User: The target is a tetratricopeptide repeat protein, possibly a single domain of it: MSRIEKLLEFMKTSGKDSFLQHALALEYIKVDKDEEARKLFNELLLREPTYIGSYYHLGKLLERVADFDKAIRIYKRGMEEAKKAGDQHSYNELQGALEDLEE
The starting binder is a nanobody: EVQLVESGGGLVQPGGSLTLSCAASGFPFSNFLMAWYRQAPGKKRELVAGITSRGSTKYMDSVKGRFTISRDNAKNSVYLQMNSLRAEDTAVYYCATSVDNDPTILVDDSDWDLWGQGTLVTVSS

The predicted pose of the binder on its target:
């Protein structure tokens, strides 16, 4: 059973779970299923905008598909949420990604 | 489940009025901006009206003064009051929201992350 298949099977019984959706989105990125990954991140972050770890990966995915304006907005949203949460590590990671994109 | 569900579409005579509703579920609705789009047969989907989480509004020129967007955060709903309807208002109307929640996306439908299924409005005599 692939890791994707294992995650999908587990999710059938666990309901909506941001950790599992994030893990599944990362697995889809590994196999170049960018639209599936984007859909998962969008659902996750709409439901739980405070799941800060997903903003960085969604931004990188958007850069890969050349949606740079959206990536910028996603990094800025993630920085806002990280600041509210006092999560300096995530804030710095997102700021670095934003600065690299806006140079 | 995160979703948007539109309702209130139907057949109406020119000059008539109709109220569309969009019910949101599965996300913290009050923190997100909302928009109404429409798509007539054979045409591109176009922004009709938008409303920020703080209540600021934007309208396309052709509906300004005739349509009013509003929100009720207690009911997790956004509304479109359509007055003085014309044949050219015939379209499927969609509500939408976005993860980034940036008001500047009210000019580009490629940035919207969640769409409803749509509700049909037909303006015909």
């Amino acid at each position: 059973m692939s890791r994707i298949e294992k995650l999908l099977e587990f999710m059938k019984t666990s309901g909506k779970d941001s950790f599992l959706q994030h893990a599944l989105a990362l697995e889809y990125i590994k196999v170049d299923k960018d639209e599936e990954a984007r859909k998962l991140f969008n659902e996750l972050l709409l439901r739980e905008p405070t799941y800060i770890g997903s903003y960085y990966h969604l931004g990188k995915l958007l850069e890969r598909v050349a949606d740079f304006d959206k990536a910028i907005r996603i990094y800025k949203r993630g920085m806002e949420e990280a600041k509210k949460a006092g999560d300096q590590h995530s804030y710095n990671e997102l700021q670095g990604a934003l600065e690299d994109l806006e140079e | 489940e995160v979703q948007l569900v539109e309702s209130g579409g139907g057949l109406v005579q020119p000059g008539g009025s109709l109220t569309l509703s969009c019910a949101a579920s599965g996300f913290p609705f009050s923190n997100f901006l909302m928009a109404w789009y429409r798509q007539a047969p054979g045409k591109k989907r176009e922004l009709v009206a938008g409303i920020t989480s703080r209540g600021s509004t934007k309208y396309m020129d052709s509906v300004k003064g005739r349509f009013t967007i509003s929100r009720d955060n207690a009911k997790n709903s956004v509304y479109l009051q359509m007055n003085s309807l014309r044949a050219e208002d015939t379209a499927v109307y969609y509500c939408a929201t976005s993860v980034d929640n940036d008001p500047t996306i009210l000019v580009d439908d490629s940035d919207w992350d969640l769409w409803g299924q749509g509700t049909l409005v037909t303006v015909s005599s």
How does it sit on the target?

Model: Mainly through its CDR1 and CDR3 loops, against a largely helical surface. With each chain numbered sequentially, not by an antibody scheme, binder V2, F27, F32, V99 and L114 gather around target L46, while binder P28 rests on target P49. Binder D100, D111 and D113 form salt bridges with a basic patch, target K70 and R73. All structures and binding outcomes here are predictions, with no measurements behind them.

User: What does P to D at position 103 do in the first round?

Model: Predicted binding is essentially unchanged. Neither residue makes a lasting target contact, although binder L106 takes over from D111 in leaning on target R73. The starting design remains the baseline, the best so far, against which each replacement is judged.

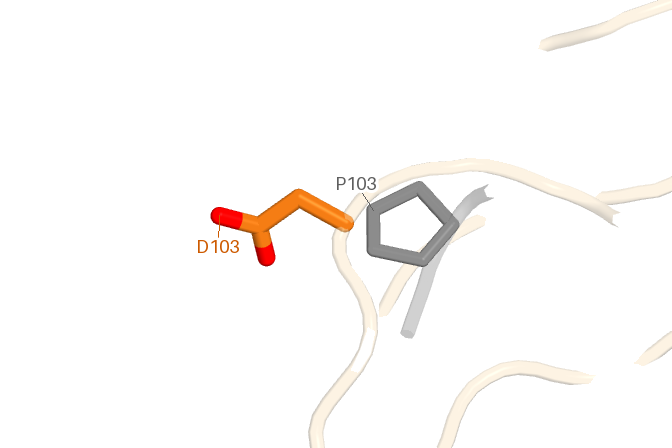
P to D at position 103, with the old side chain gray and the new one orange; target residues, blue in close-ups, are too distant to appear. Each close-up shows one of several predicted models, with close polar atoms joined by dashes; the text counts only contacts that most of the models share.

User: What about N to I at position 31 with D to S at position 102?

Model: The modelled interaction gets much stronger, and both replacements enter the baseline. Binder N31 has no stable partner, whereas I31 lies against target P49, a reasonable nonpolar match. Binder S102 only grazes target R73, where D102 rests before the change, and binder L106 gains contact there. The share of each replacement is unknown.

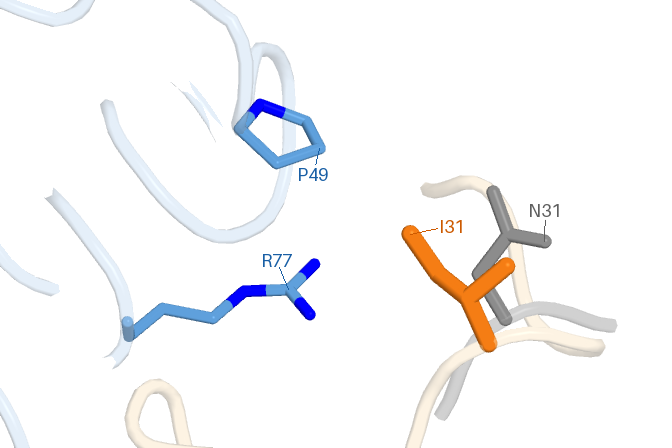
N to I at position 31, with target P49 and R77.

User: And F to Y at position 32 with S to T at position 98?

Model: This pair is predicted to be helpful and is carried forward. Binder Y32 keeps a ring on target L46, gives up P49 and adds hydrogen bonds to the backbone of target L45 and L46. Binder T98 hydrogen-bonds to target K70, just as serine does. This round cannot tell which replacement matters, or whether the added bonds do.

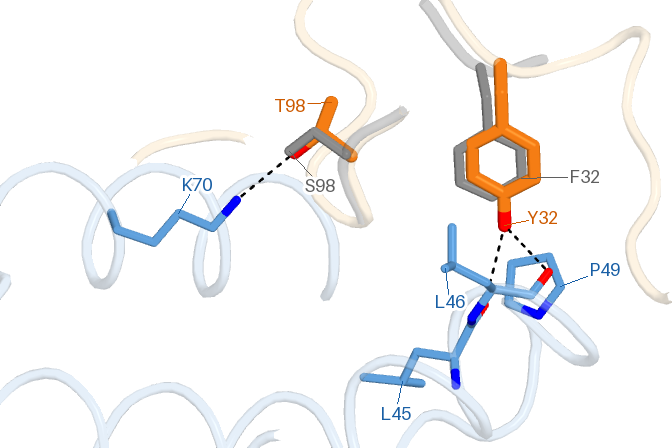
F to Y at position 32 and S to T at position 98, with target L45, L46, P49 and K70.

User: How do I to K at position 31 and S to H at position 110 fare?

Model: Predicted binding is reduced, so the baseline stays. Binder I31 only brushes target P49 and R77 in this baseline, and K31 finds no steady partner. Position 110 skims target R38 with either side chain. A lysine near target R77 may be unwelcome, but such faint contacts settle little.

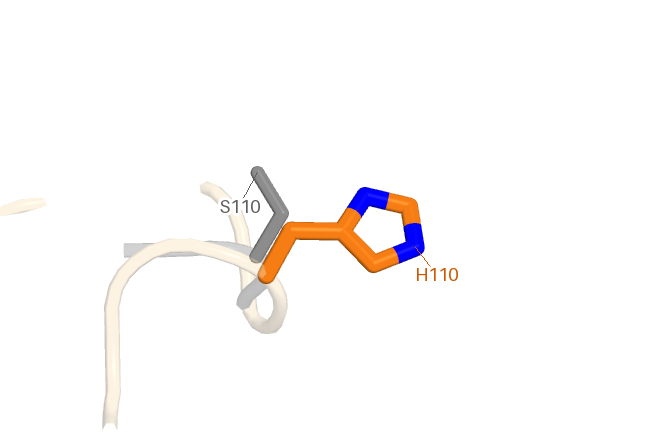
S to H at position 110, with no target residue near enough to draw.

User: What happens with T to Q at position 97?

Model: It is predicted to be very harmful and is dropped. Binder T97 sits against target L46, and the variant has no reliable placement on the target. Perhaps the longer glutamine cannot fit where compact threonine does.

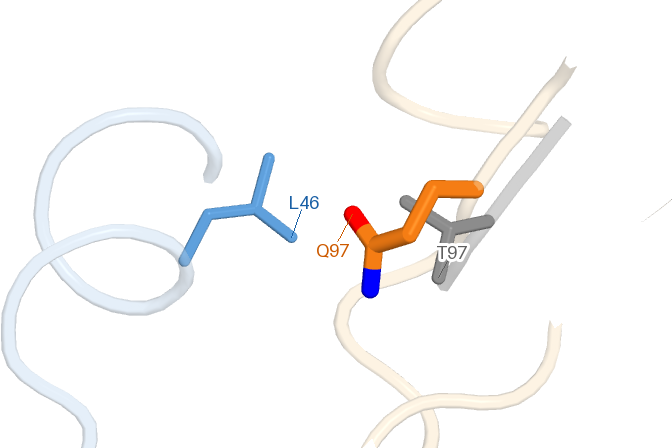
T to Q at position 97, with target L46.

User: And Y to Q at position 32?

Model: The replacement is predicted to be harmless, though the baseline keeps tyrosine. Binder Q32 hardly reaches target L46 and lacks the hydrogen bonds to the backbone of L45 and L46. Those bonds therefore seem dispensable, which cautions against crediting them with the earlier gain.

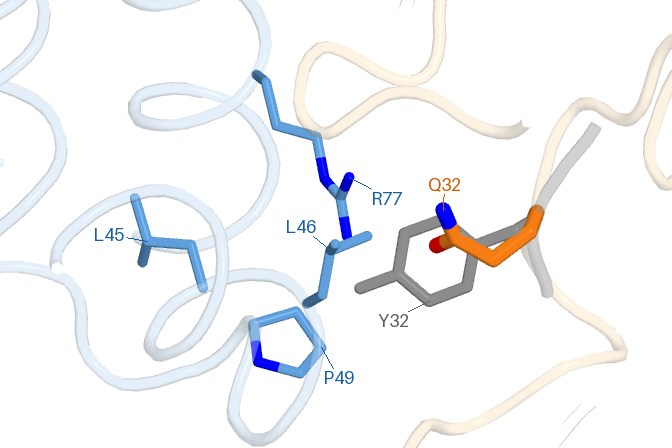
Y to Q at position 32, with target L45, L46, P49 and R77.

User: What about D to E at position 100 with N to G at position 101?

Model: The modelled interaction gets much weaker, and neither is kept. In the baseline, binder D100 forms salt bridges with target K70 and R73, and binder N101 lies on target R77. The variant cannot be placed with confidence. A longer acid might misalign the charges, and glycine might loosen the loop.

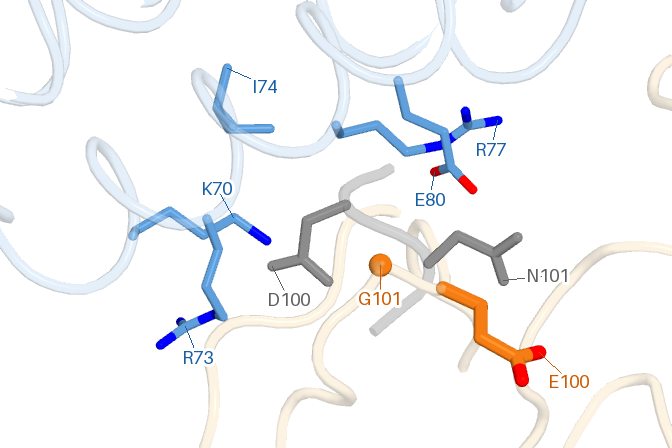
D to E at position 100 and N to G at position 101, laid onto the earlier design's pose, with target K70, R73, I74, R77 and E80.

User: How about T to W at position 98 with D to G at position 111?

Model: Predicted binding is greatly reduced, leaving the baseline as it is. Binder W98 loses threonine's hydrogen bond to target K70. Binder G111 loses aspartate's salt bridge to target R73 and the backbone hydrogen bond with K70. Binder N101 and L106 also come away from target R77 and R73. A looser hold on these basic residues is a likely cause.

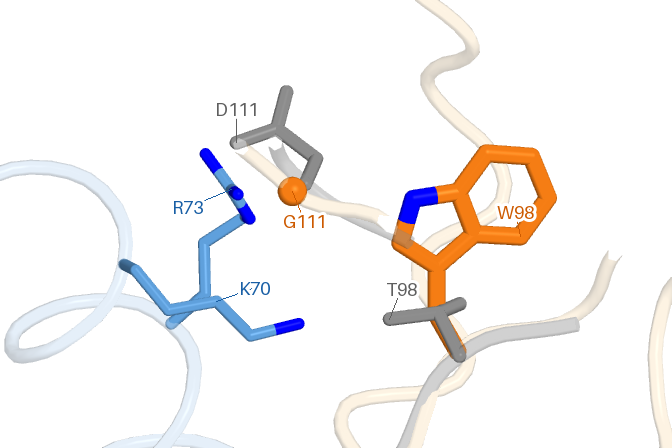
T to W at position 98 and D to G at position 111, with target K70 and R73.

User: What does T to S at position 98 do alone?

Model: The modelled interaction holds about steady, and T98 stays. Binder S98 makes only glancing contact with target L46 and K70, without the hydrogen bond. Either small residue seems adequate, which points to position 32 as the likelier source of the gain when the two changed together.

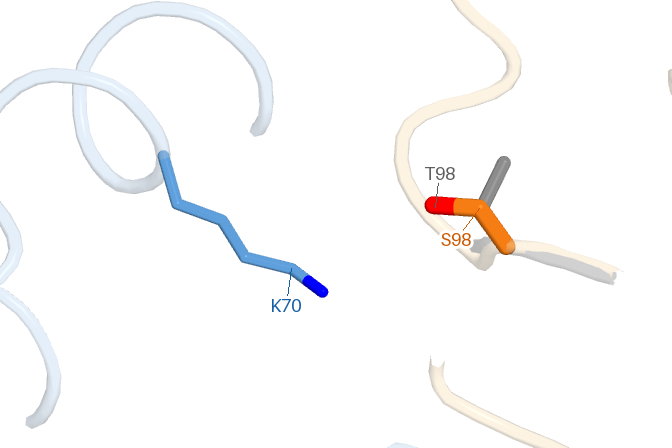
T to S at position 98, with target K70.

User: And F to I at position 27?

Model: This is predicted to be very harmful, so F27 remains. Isoleucine still touches target L46, but the nanobody shifts. Binder T98 trades target K70 for R77, binder Y32 loses its bond to the backbone of target L45, and binder V99 leaves target N42. The phenyl ring may seat the nanobody in a way a branched chain cannot.

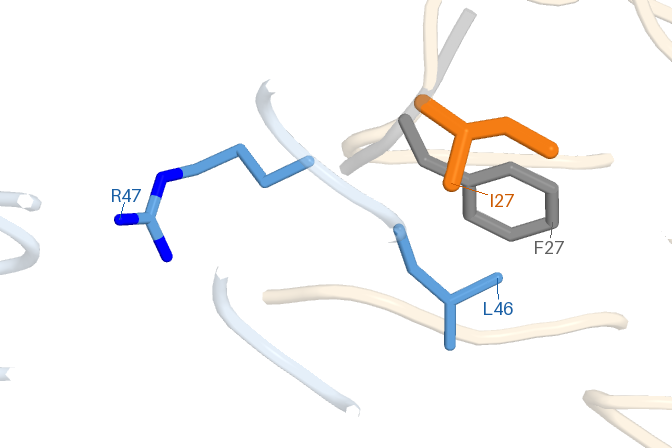
F to I at position 27, with target L46 and R47.

User: What comes of D to Y at position 100?

Model: Predicted binding is reduced, and the baseline keeps aspartate. Binder Y100 hydrogen-bonds to target N42 and lies against N42, L62, K70 and I74, but the salt bridges to K70 and R73 are gone. The new contacts apparently do not repay the lost charge pairing.

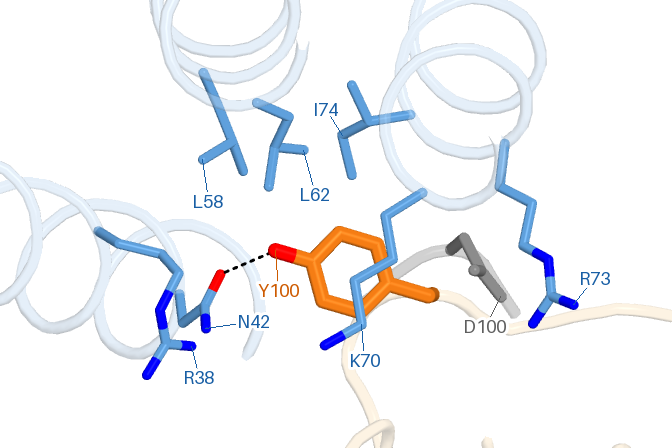
D to Y at position 100, with target residues including N42, L62, K70, R73 and I74.

User: And S to D at position 110?

Model: The modelled interaction gets far weaker, so serine stays. Binder S110 only skims target R38, and D110 has no lasting partner, so direct contacts do not explain it. Nearby, binder L106 leaves target R73 and binder D111 loses its backbone hydrogen bond with target K70. Another charge in this acidic stretch may disturb the loop.

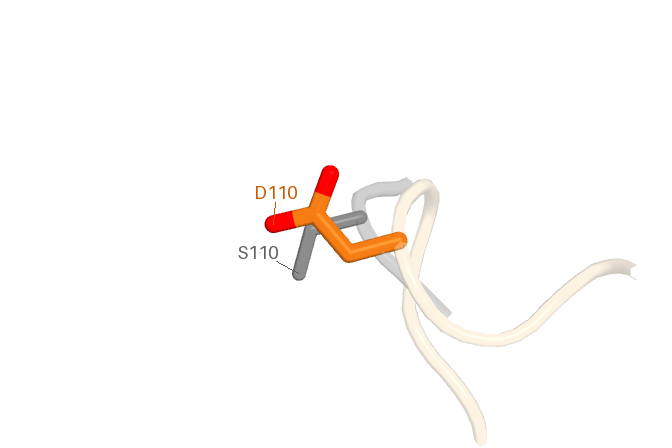
S to D at position 110, with no target residue close enough to show.

User: What about L to N at position 33?

Model: Predicted binding is improved, and this variant becomes the baseline. Neither leucine nor asparagine holds a target contact here, and the only contact change is that binder V2 leaves target L46. The contacts do not account for the gain.

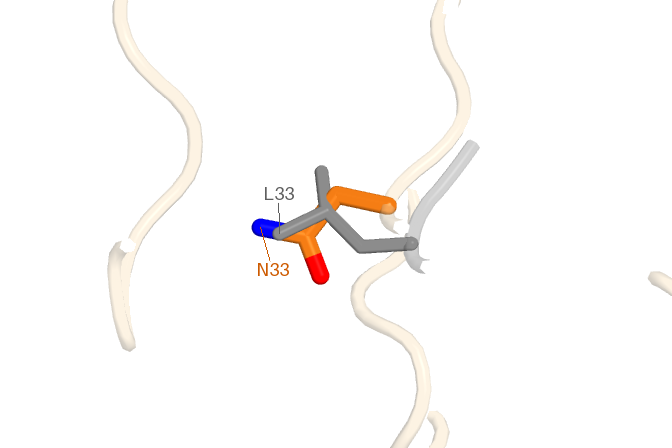
L to N at position 33, with no target residue within drawing range.

User: How do F to H at position 27 and D to E at position 100 fare?

Model: Together they are predicted to be harmful and are set aside. Binder H27 still rests on target L46. Binder E100 keeps the salt bridge to target R73 but not to K70, which also loses its hydrogen bond with binder T98. The acid's length may matter as well as its charge, though histidine could share the blame.

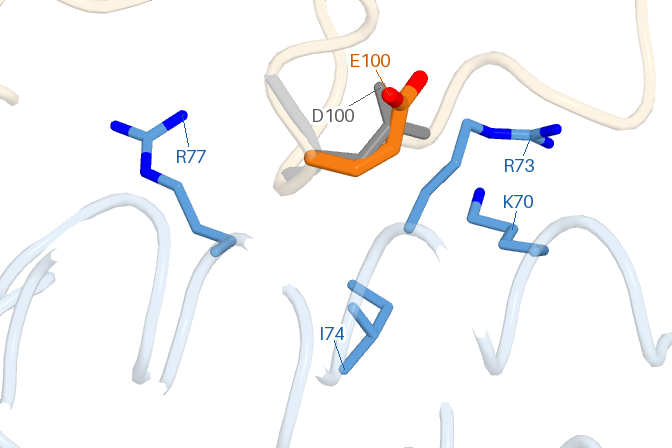
D to E at position 100, with target K70, R73, I74 and R77.

User: What does V to Y at position 99 do?

Model: Predicted binding is sharply reduced, and valine is retained. Binder Y99 keeps valine's contacts with target N42, L45, L46, I74 and R77, reaches L58 and hydrogen-bonds to N42. However, binder P28 and I31 lift off target P49, and binder V2 leaves target R47. The larger ring seems to fit at the expense of CDR1.

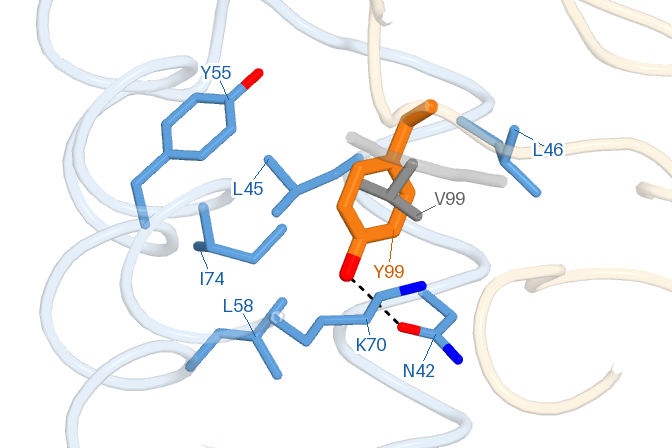
V to Y at position 99, with target residues including N42, L45, L46, L58 and I74.

User: And F to K at position 27 with D to H at position 111?

Model: The pair is predicted to be very harmful, and the baseline stands. Binder K27 merely brushes target L46 and R47. Binder H111 removes a close approach of like charges with target D67, but has only a hydrogen bond to target R73 in place of the salt bridge. Lost nonpolar contact, lost charge pairing or both could be responsible.

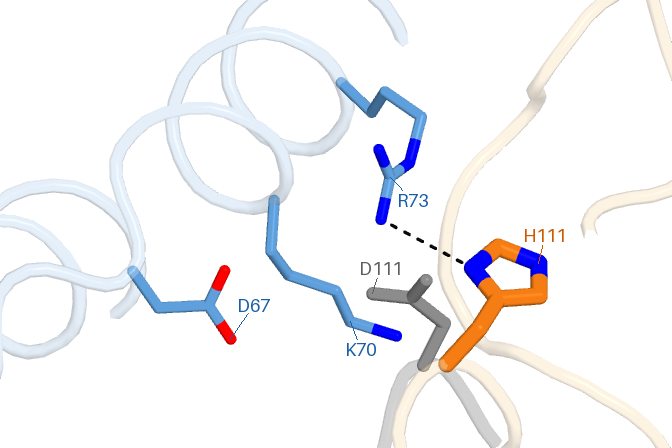
D to H at position 111, with target D67, K70 and R73.

User: What about N to Y at position 101 with D to Y at position 113?

Model: The modelled interaction gets much weaker, so neither goes forward. Binder Y101 lies on target K76 and R77 but lacks asparagine's hydrogen bond to E80. Binder Y113 spreads over target N42, E43 and L46, giving up the salt bridge to K70. Aromatic bulk appears to be a poor exchange for these polar pairings.

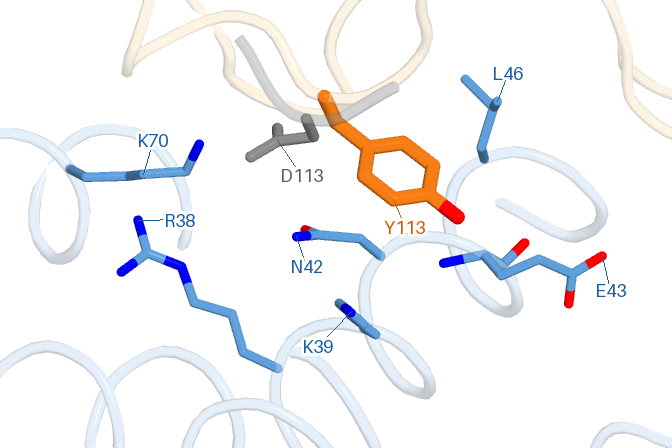
D to Y at position 113, with target residues including N42, E43, L46 and K70.

User: And F to I at position 27 with D to Y at position 113?

Model: Predicted binding is greatly reduced, and the pair is dropped. Binder I27 stays on target L46, while binder Y113 touches target K70 without a salt bridge. Binder T97 and T98 lose their respective contacts with target L46 and K70. Since I27 alone is predicted to be very harmful, the cost of Y113 remains uncertain.

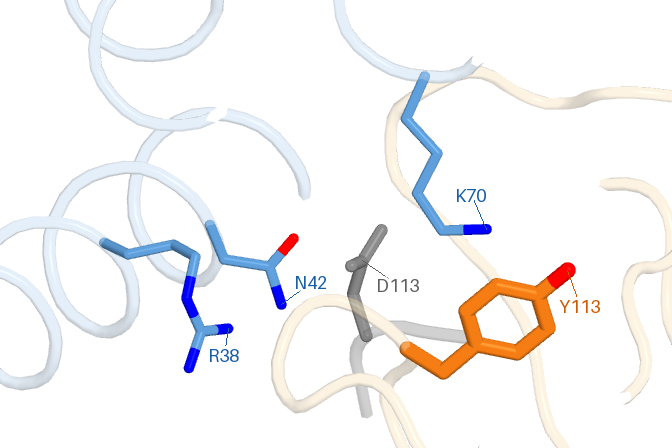
D to Y at position 113, with target R38, N42 and K70.

User: What happens with V to E at position 99?

Model: It is predicted to be strongly harmful, and the baseline keeps valine. Binder E99 still meets target N42, L46 and I74 but loses L45 and the backbone hydrogen bond with R77. Binder T97 also leaves target L46. Placing a charge against this mostly nonpolar patch is probably costly.

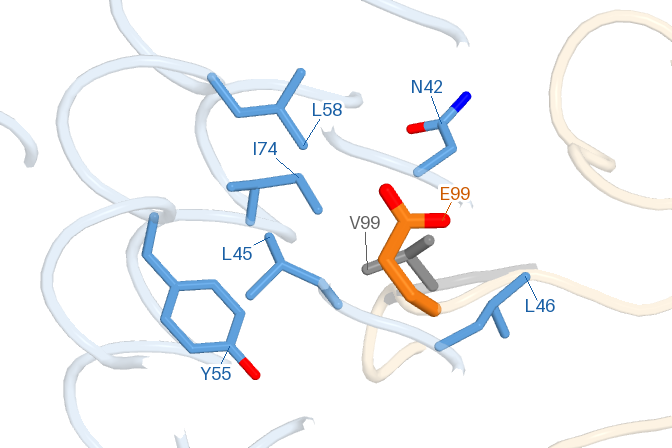
V to E at position 99, with target residues including N42, L45, L46 and I74.

User: Which design is best overall?

Model: The baseline established by L to N at position 33: EVQLVESGGGLVQPGGSLTLSCAASGFPFSIYNMAWYRQAPGKKRELVAGITSRGSTKYMDSVKGRFTISRDNAKNSVYLQMNSLRAEDTAVYYCATTVDNSPTILVDDSDWDLWGQGTLVTVSS
It also carries N to I at position 31, F to Y at position 32, S to T at position 98 and D to S at position 102. Its predicted binding is greatly improved over the start, and its interface is modelled with confidence.

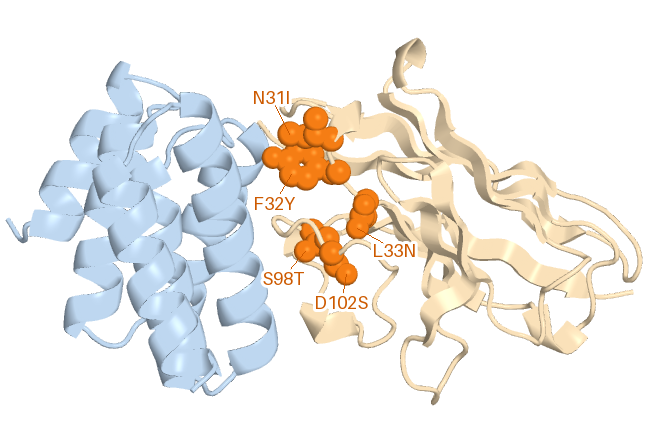
The whole final complex, with the target pale blue, the binder pale orange and the side chains that differ from the start as orange spheres.

User: What does this target want from a binder?

Model: The predictions favor a closely fitted nonpolar surface around target L46 and P49. That means phenylalanine at binder position 27, compact threonine at 97, and valine at 99 in preference to a bulky or charged residue. Isoleucine at 31 suits target P49, although its predicted gain comes jointly with serine at 102.

They also favor acids facing target K70 and R73: aspartate at binder positions 100, 111 and 113. The case is clearest at 100, since the others change only alongside a second replacement. There is more freedom at 32, which accepts tyrosine or glutamine, and at 98, which accepts threonine or serine.

Positions with little direct contact count too, with asparagine favored over leucine at 33 and serine over aspartate at 110. On these predictions, a binder should avoid enlarging the compact residues at 97 and 99, giving up the phenyl ring at 27, or trading salt bridges to the basic patch for extra bulk.